# Binder design against a HIT family protein

The target is a HIT family protein from Alphaproteobacteria.

Target sequence: MHCDFCNLLANGDAAIAWSNPRLVVFADHRPIREGHMQIVPRAHVEVFDDLAPDLAAEIIHLGQRIAKAQKRLYGVDRVGFVFTGNEVPHVHAHVLPLHAADDITSARFREHRAGGRIALRQQRRVAQDLAEALGAPIL

Starting binder sequence: EEKYRLRLFLTRDEDGNLLAILKDENGNTVAVFESNTPSSDFKPEEFEFETGEGSLEEFVIAAMELMREAR

Computed backbone of the complex, before any changes:
């Protein structure tokens, strides 16, 4: 089986902000809002509702840490989550600052992501900002 | 552990993909859970499920279970 996220994690091209043995956090290359991150489990699970509950809990706890950092970094009151296996059939969670009520609706999500890819240098900059705000080295 | 007062909805998008949505008391969407399982055979039905107060983890687990049961 070919999986773009498994390849991405193995090749190391992602702008990683944080990782541990089960999860990797990296900057989205087509962000809806500045600071938009993805949390990706290393295990290949294709659909969100098939996640083991303990892994889902770990993703959420990490997401809450990221959200607190994003509030400080970007001055927002709310952070949104999108849990999906669309586009790439490998479960991933989007975590991003919210500026508009519809930033994370399915229609808005697809329209916004049709825009251009940001440069890898910018991806690395936002990832480094998050890493510093989380207080952990990139591994 | 932060506690939230949220409402959980189960619905489908315009392409038929199953969605779970968490909204706060003011109706703002906080989280969306997508299942990549479109079906033209499903009628668009929305289940409103009020979960009251809970941790975000509890709401995510509830969303996972509801989506598994619905697909």
């Amino acid at each position: 089986m070919h999986c773009d996220f498994c390849n991405l994690l193995a090749n190391g091209d992602a702008a990683i902000a944080w990782s541990n043995p089960r999860l990797v956090v990296f900057a989205d290359h087509r962000p809806i809002r500045e600071g938009h991150m993805q949390i990706v489990p290393r295990a290949h699970v294709e659909v969100f509702d098939d996640l083991a509950p303990d892994l889902a809990a770990e993703i959420i706890h990490l997401g809450q840490r990221i959200a607190k950092a994003q509030k400080r970094l970007y001055g927002v009151d709310r952070v949104g989550f999108v849990f999906t296996g669309n586009e790439v059939p490998h479960v991933h969670a989007h975590v991003l600052p919210l500026h508009a009520a519809d930033d994370i609706t399915s229609a808005r999500f697809r329209e916004h992501r049709a825009g251009g890819r940001i440069a890898l240098r910018q991806q690395r900059r936002v990832a480094q900002d998050l890493a510093e705000a989380l207080g952990a080295p990139i591994l | 552990e932060e506690k939230y007062r949220l409402r959980l909805f189960l619905t489908r998008d315009e392409d038929g993909n199953l969605l779970a949505i968490l909204k706060d008391e003011n109706g703002n969407t906080v989280a969306v859970f997508e299942s990549n399982t479109p079906s033209s055979d499903f009628k668009p039905e929305e289940f409103e499920f009020e979960t009251g107060e809970g941790s975000l983890e509890e709401f995510v687990i509830a969303a996972m279970e509801l989506m598994r049961e619905a697909r």

All structures and effects on binding described here are computed estimates, not measurements.

## The paired strand

The first design makes the swap p.Glu34Asn. Binder Glu34 pairs its backbone with target Phe83, lies against Thr84 and hydrogen-bonds to Thr84, Asn86 and Ser106. The swap is predicted to be harmful, so the starting sequence remains the parent. No reliable binding mode emerges, perhaps because the shorter, uncharged asparagine cannot serve the same polar partners.

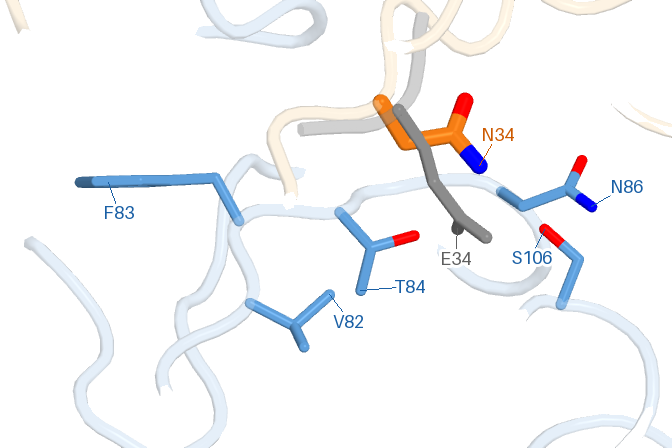
Swap p.Glu34Asn near target Phe83, Thr84, Asn86 and Ser106, with the old side chain gray, the new one orange and target residues blue. Each close-up shows one of several predicted models, with close polar atoms joined by dashes; the description keeps to bonds found in a majority of the models.

Next come p.Tyr4Arg, p.Val30Ile and p.Glu34Leu. In the binder, Tyr4 grazes target Gln64, Val30 pairs its backbone with target Phe81, and Glu34 makes the hydrogen bonds just described. Predicted binding is greatly reduced, and the binder's placement becomes uncertain. Leucine has no side-chain hydrogen bonds to offer, a plausible cause, although the other swaps may contribute.

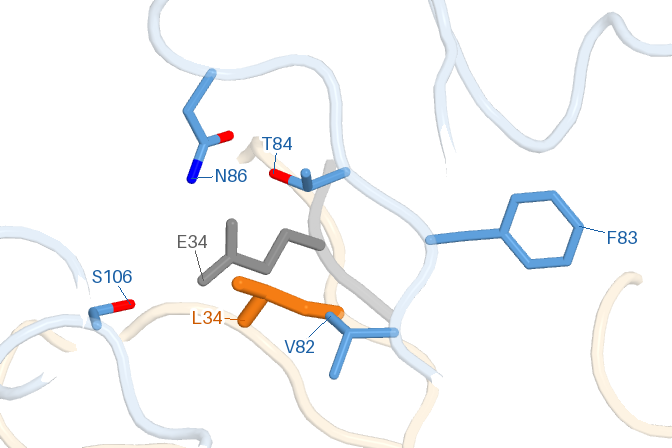
Swap p.Glu34Leu beside target Phe83, Thr84, Asn86 and Ser106.

## The helix and the acidic patch

Another design combines p.Glu2Lys, p.Leu19Phe and p.Arg71Lys. Binder Glu2 and Leu19 only brush target Lys68 and Ser106, respectively, while Arg71 forms salt bridges with target Asp49 and Asp50. The set is predicted to destabilize the complex severely, leaving no dependable pose. Lysine at 71 keeps the charge but may bridge the aspartates less well, and lysine at 2 could repel target Lys68.

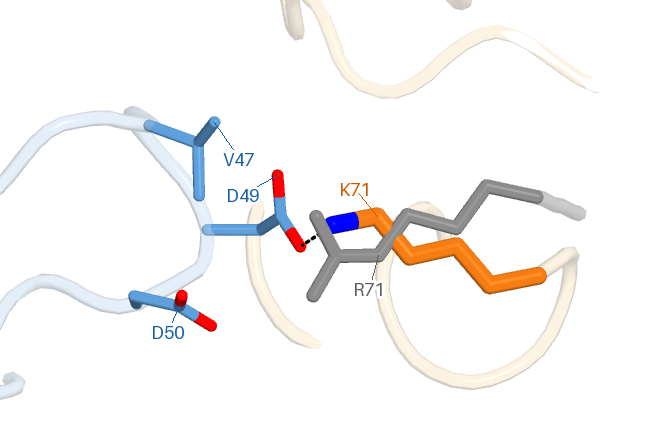
Swap p.Arg71Lys near target Asp49 and Asp50.

The swap p.Met64Gln changes a binder helix residue that rests against target Phe48, Asp49, Leu51 and Ala56. It is predicted to stabilize the complex greatly, and this design becomes the parent. The glutamine still lies against Phe48 and Asp49 and now hydrogen-bonds to the backbone of Phe48 and Leu51. Elsewhere, binder Ala31 gains contact with target Phe81. The site looks hydrophobic, but its exposed backbone groups probably reward an amide that can satisfy them.

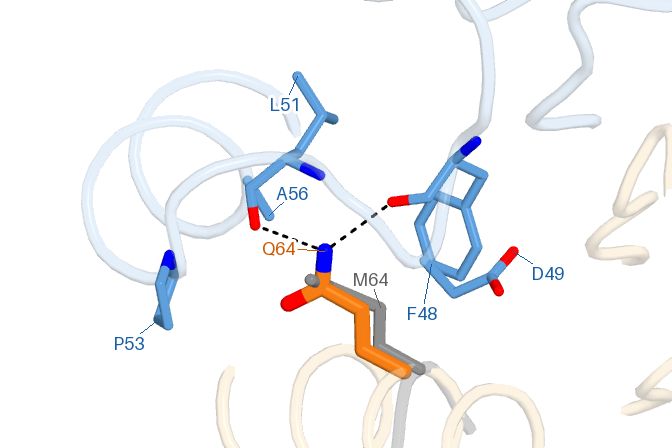
Swap p.Met64Gln among target Phe48, Asp49, Leu51 and Ala56.

On this parent, p.Ile61Ser, p.Gln64Lys and p.Arg71Ser replace the binder residues that touch target Pro53, bond to the backbone of Phe48 and Leu51, and bridge Asp49 and Asp50. Together they are predicted to be highly deleterious. The binder has no trustworthy placement, presumably because several anchors change at once.

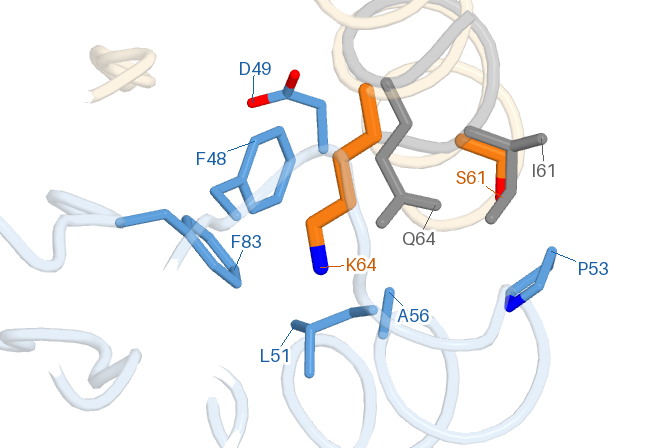
Swaps p.Gln64Lys and p.Ile61Ser overlaid on the parent's pose, near target Phe48, Asp49, Leu51 and Pro53.

## Loops and chain ends

Binder Thr29, changed by p.Thr29Ser, contacts target Ile104 and makes a backbone hydrogen bond to target Arg78. Predicted binding is reduced, and the parent stands. Serine only skims target Leu98 and Ile104, and the Arg78 bond disappears, as does the salt bridge from binder Asp13 to target Arg110. Threonine's methyl group probably helps seat this loop against Ile104.

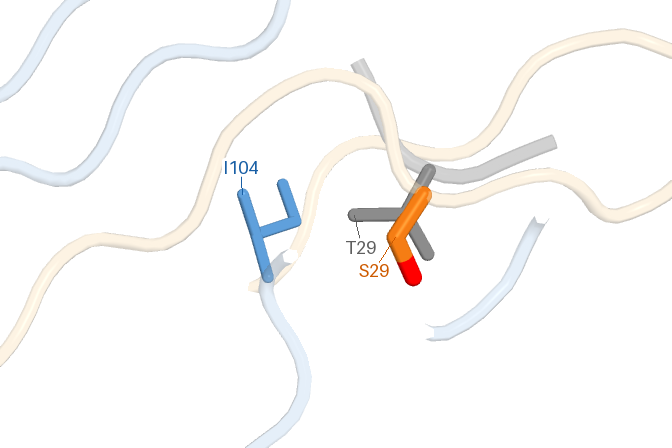
Swap p.Thr29Ser beside target Ile104.

The following design carries p.Asn17Gln, p.Val30Met and p.Arg68Gly. Binder Asn17 has no lasting target contact, Val30 pairs with target Phe81, and Arg68 hydrogen-bonds to the backbone of target Asp49. The combination is predicted to be very harmful. Gln17 reaches target Asn86 and Met30 meets target Gln64, but the pairing at position 30 is gone. Gly68 hardly reaches Asp49, and binder Met67 and Arg71 no longer lie against it. Both strand and helix may have loosened, since glycine is poor at holding a helix.

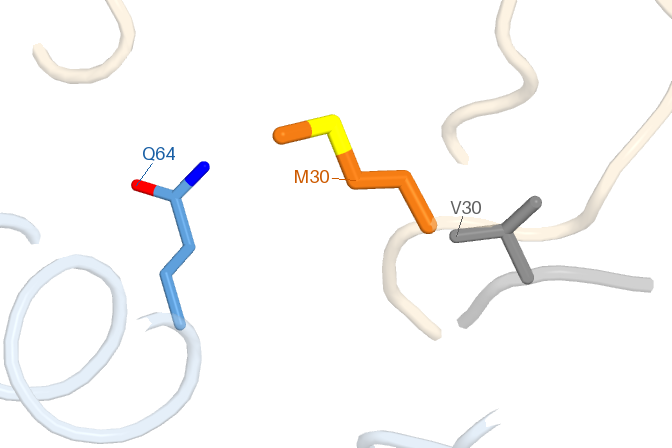
Swap p.Val30Met beside target Gln64.

In the current parent, binder Glu2 forms a salt bridge with target Lys68, and p.Glu2Arg reverses its charge. Predicted binding is sharply reduced, with no credible pose. Turning an attraction into a repulsion is the likely reason.

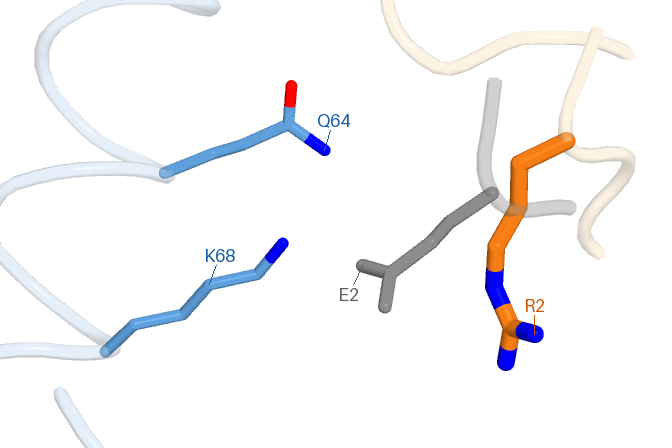
Swap p.Glu2Arg near target Gln64 and Lys68.

At the binder's other end, p.Arg71Asn replaces the arginine that bridges target Asp49 and Asp50. This swap is predicted to be strongly deleterious, and the arrangement of the chains becomes unclear. Asparagine lacks both the charge and the reach that this acidic pair appears to need.

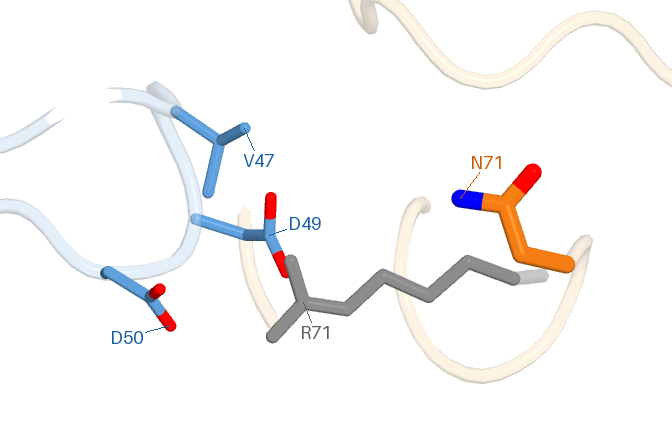
Swap p.Arg71Asn near target Asp49 and Asp50.

## The nonpolar face and its surroundings

The swaps p.Leu19Phe, p.Ile61Val and p.Met67Phe alter binder residues that, respectively, graze target Ser106, touch Pro53 and lie against Phe48 and Asp49. They are predicted to destabilize the complex markedly. Phe19 and Val61 keep their partners, but Phe67 retains only Phe48, and the binder shifts. New contacts form with target Pro53, Ile60 and His61, while salt bridges to target Lys68 and Arg110 are lost. The rigid rings may force the move, though no swap is isolated.

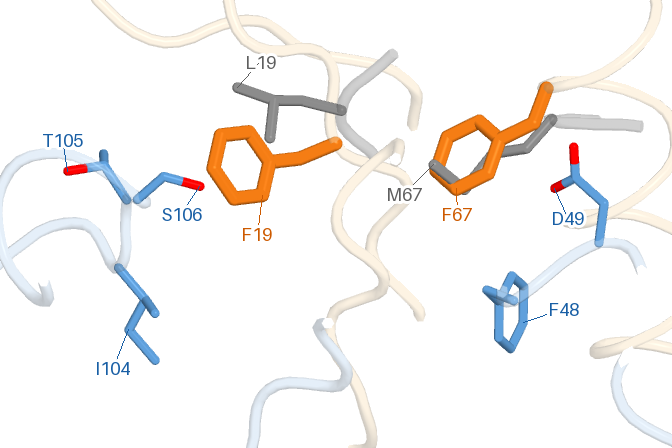
Swaps p.Met67Phe and p.Leu19Phe with target Phe48, Asp49, Ile104 and Ser106.

A further design brings together p.Thr29Val, p.Ile61Leu and p.Glu69Lys. Binder Thr29 engages target Arg78 and Ile104, Ile61 touches target Pro53, and Glu69 has no persistent partner on the target. The trio is predicted to be beneficial, and all three swaps pass into the new parent. Val29 and Leu61 keep the same partners, Lys69 makes no lasting contact, and the link from binder Asp13 to target Arg110 drops out. The contacts do not explain the gain. Valine may suit the nonpolar Ile104 better than threonine, but credit belongs to the set.

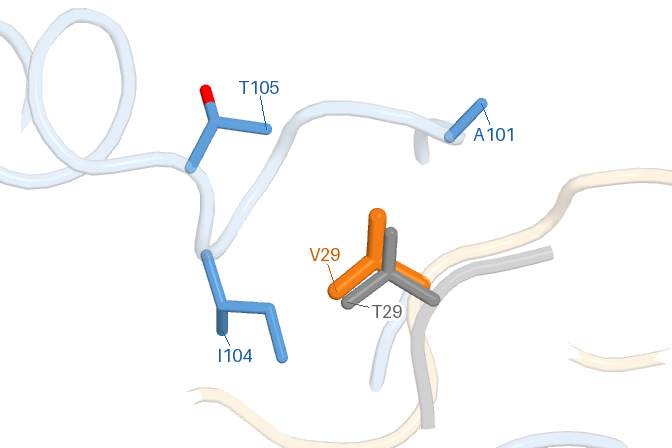
Swap p.Thr29Val near target Ala101, Ile104 and Thr105.

With p.Glu45Lys, the charge is reversed at a binder loop position that has no regular target contact. The swap is predicted to be neutral and is not kept. Lysine also finds no partner, which probably explains the tolerance, although contacts from binder Val32 to target Ile104 and from binder Met67 to target Asp49 fade.

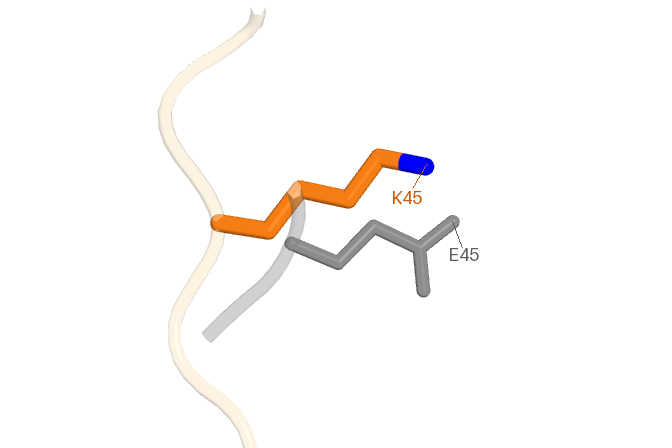
Swap p.Glu45Lys, with no target residue close enough to draw.

Next are p.Tyr4Asn, p.Gln64Leu and p.Met67His. Binder Tyr4 brushes target Gln64, while the binder's own Gln64 and Met67 both lie against target Phe48 and Asp49. Predicted binding is greatly reduced, and no convincing pose remains. Leucine cannot reproduce glutamine's bonds to the target backbone, a likely contributor alongside the other swaps.

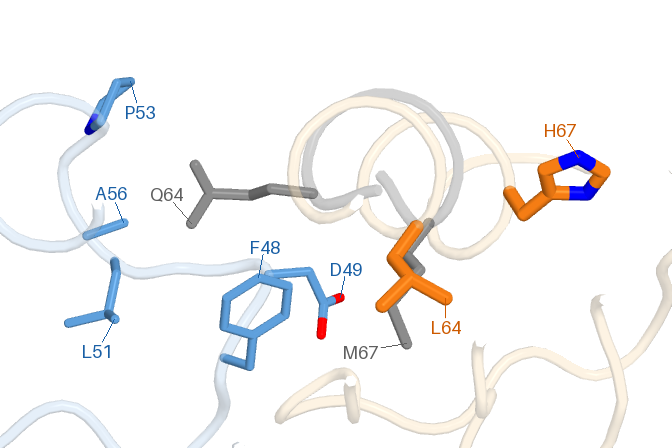
Swaps p.Gln64Leu and p.Met67His overlaid on the parent's pose, near target Phe48, Asp49 and Leu51.

Another combination is p.Phe33Met, p.Leu61Ile and p.Gln64Glu. Binder Phe33 sits against target Phe48 and Phe83, Leu61 touches target Pro53, and Gln64 bonds to the backbone of target Phe48 and Leu51. The design is predicted to destabilize the complex and is set aside. Met33 and Ile61 keep their partners, while Glu64 retains the Leu51 bond but loses the one to Phe48. Binder Asp13 regains target Arg110, and binder Val60 reaches target Phe83. Glutamate lacks the amide's hydrogen-bond donor and brings negative charge near target Asp49, which may outweigh those gains.

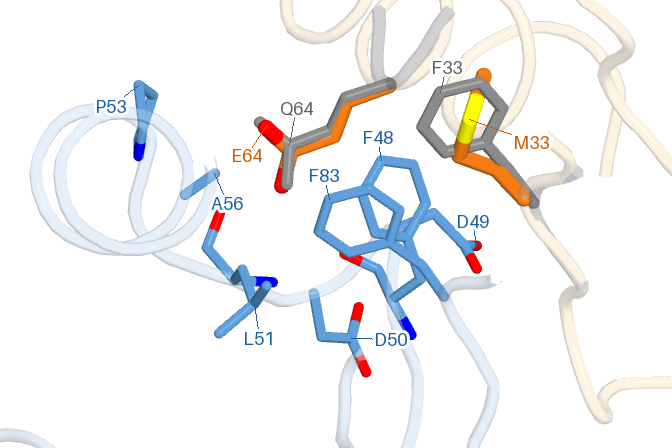
Swaps p.Gln64Glu and p.Phe33Met near target Phe48, Asp49, Leu51 and Phe83.

## Across the sheet and helix

The swap p.Arg12Lys affects a binder strand residue with no sustained target contact. Predicted binding is essentially unchanged, and the parent is retained. Lysine preserves the charge and likewise makes no contact, so the target probably senses little difference.

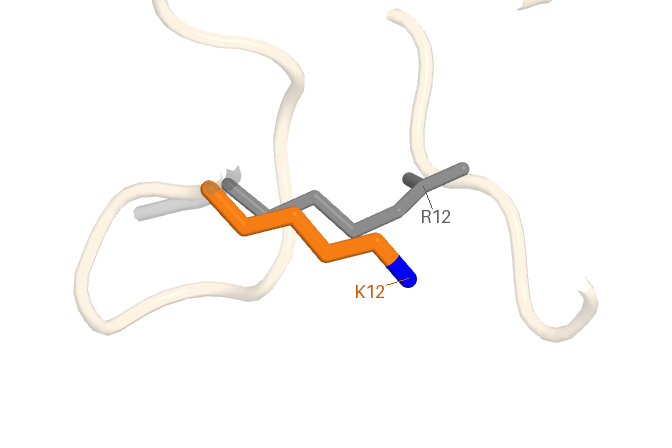
Swap p.Arg12Lys, with no target residue near enough to show.

Then come p.Val30Thr, p.Glu57Met and p.Arg71Asn. Binder Val30 pairs with target Phe81, Glu57 touches target Ala57 and hydrogen-bonds to His61, and Arg71 bridges the target aspartates. The design is predicted to be very harmful. Thr30 keeps the pairing, Met57 adds contact with target Ile60 but gives up the His61 bond, and Asn71 trades the salt bridges for a hydrogen bond to Asp49. Given its earlier effect alone, Asn71 could account for much of the loss.

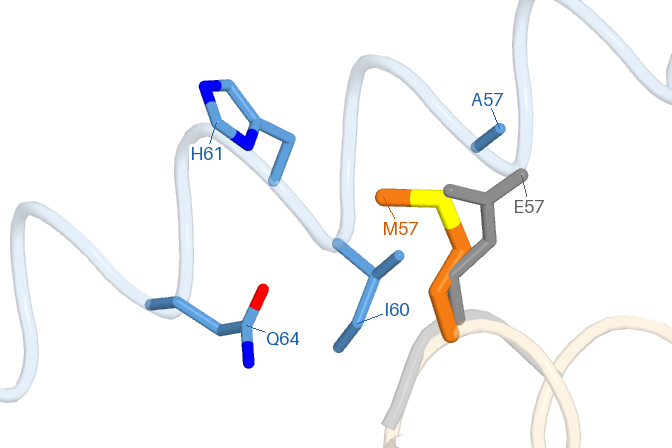
Swap p.Glu57Met beside target Ala57, Ile60 and His61.

The swaps p.Val29Leu, p.Val30Ser and p.Arg71Asn change binder residues that engage target Arg78 and Ile104, Phe81, and the aspartate pair, respectively. They are predicted to be strongly deleterious, and the binder's position is unresolved. Asn71 is again a suspect, so little can be inferred about the other swaps.

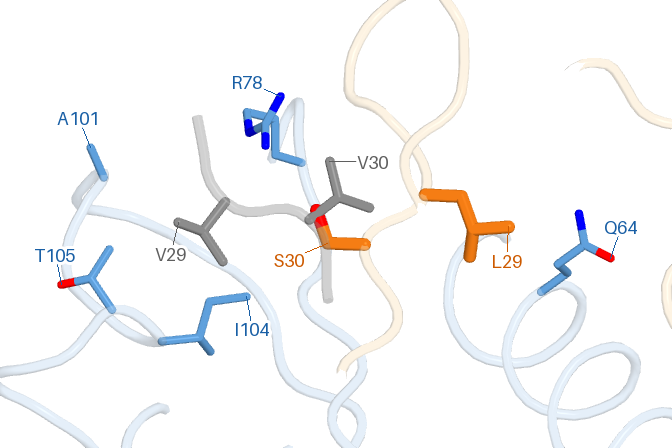
Swaps p.Val30Ser and p.Val29Leu near target Gln64, Arg78 and Ile104.

In the design with p.Phe33Ala, p.Leu61Ala and p.Arg68Gln, the outgoing binder residues contact target Phe48 and Phe83, Pro53, and Asp49, respectively. Predicted binding is severely reduced, with no reliable placement. The alanines probably leave nonpolar surface uncovered, while glutamine removes a positive charge beside the acidic patch.

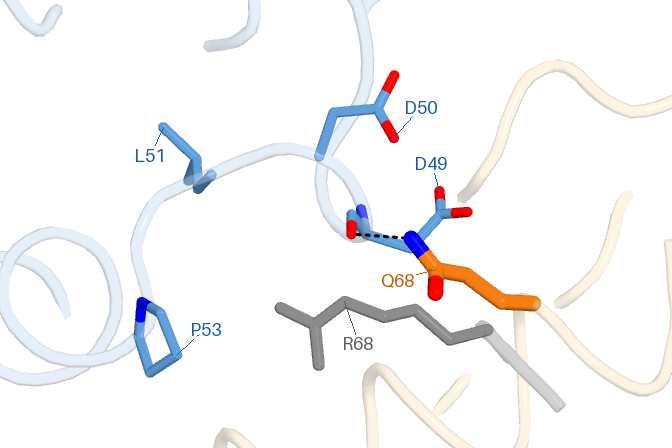
Swap p.Arg68Gln near target Asp49, Asp50 and Leu51.

## The interface as a whole

The best design carries p.Thr29Val, p.Ile61Leu, p.Met64Gln and p.Glu69Lys. Its predicted binding is greatly improved over the start, and its interface is modelled with confidence.

Final binder sequence: EEKYRLRLFLTRDEDGNLLAILKDENGNVVAVFESNTPSSDFKPEEFEFETGEGSLEEFVLAAQELMRKAR

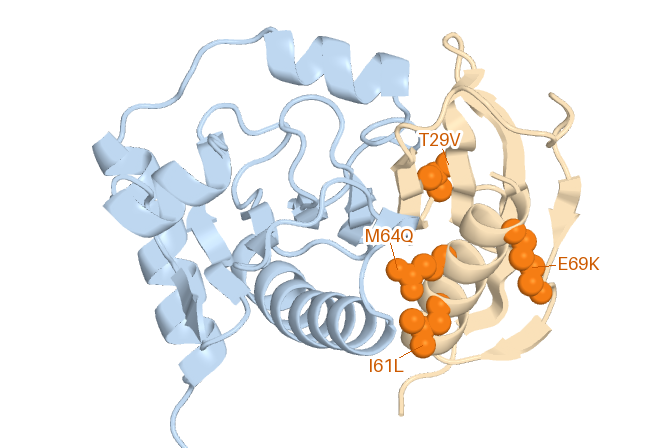
The whole final complex, with the target pale blue, the binder pale orange and side chains that differ from the start as orange spheres.

The predictions favor a binder strand, positions 30 to 34, paired with target Phe81 and Phe83. It has a branched residue just before it at 29, against target Ile104, and glutamate at 34, facing target Thr84 and Asn86. Nonpolar binder side chains at 33, 56, 60, 61 and 67 cover target Phe48, Pro53, Ile60, Phe81 and Phe83, though those tested changed only alongside other swaps.

Single swaps give the clearest support to glutamine at binder position 64, bonding to the target backbone, arginine at 71, facing target Asp49 and Asp50, and glutamate at 2, near target Lys68. Binder Arg68 also appears worth keeping, while positions 12 and 45 tolerate the swaps tried. The predictions argue against serine at 29, asparagine at 34 or 71, and a positive charge at 2. With less certainty, they also disfavor shrinking the nonpolar anchors or putting a charged or purely hydrophobic residue at 64.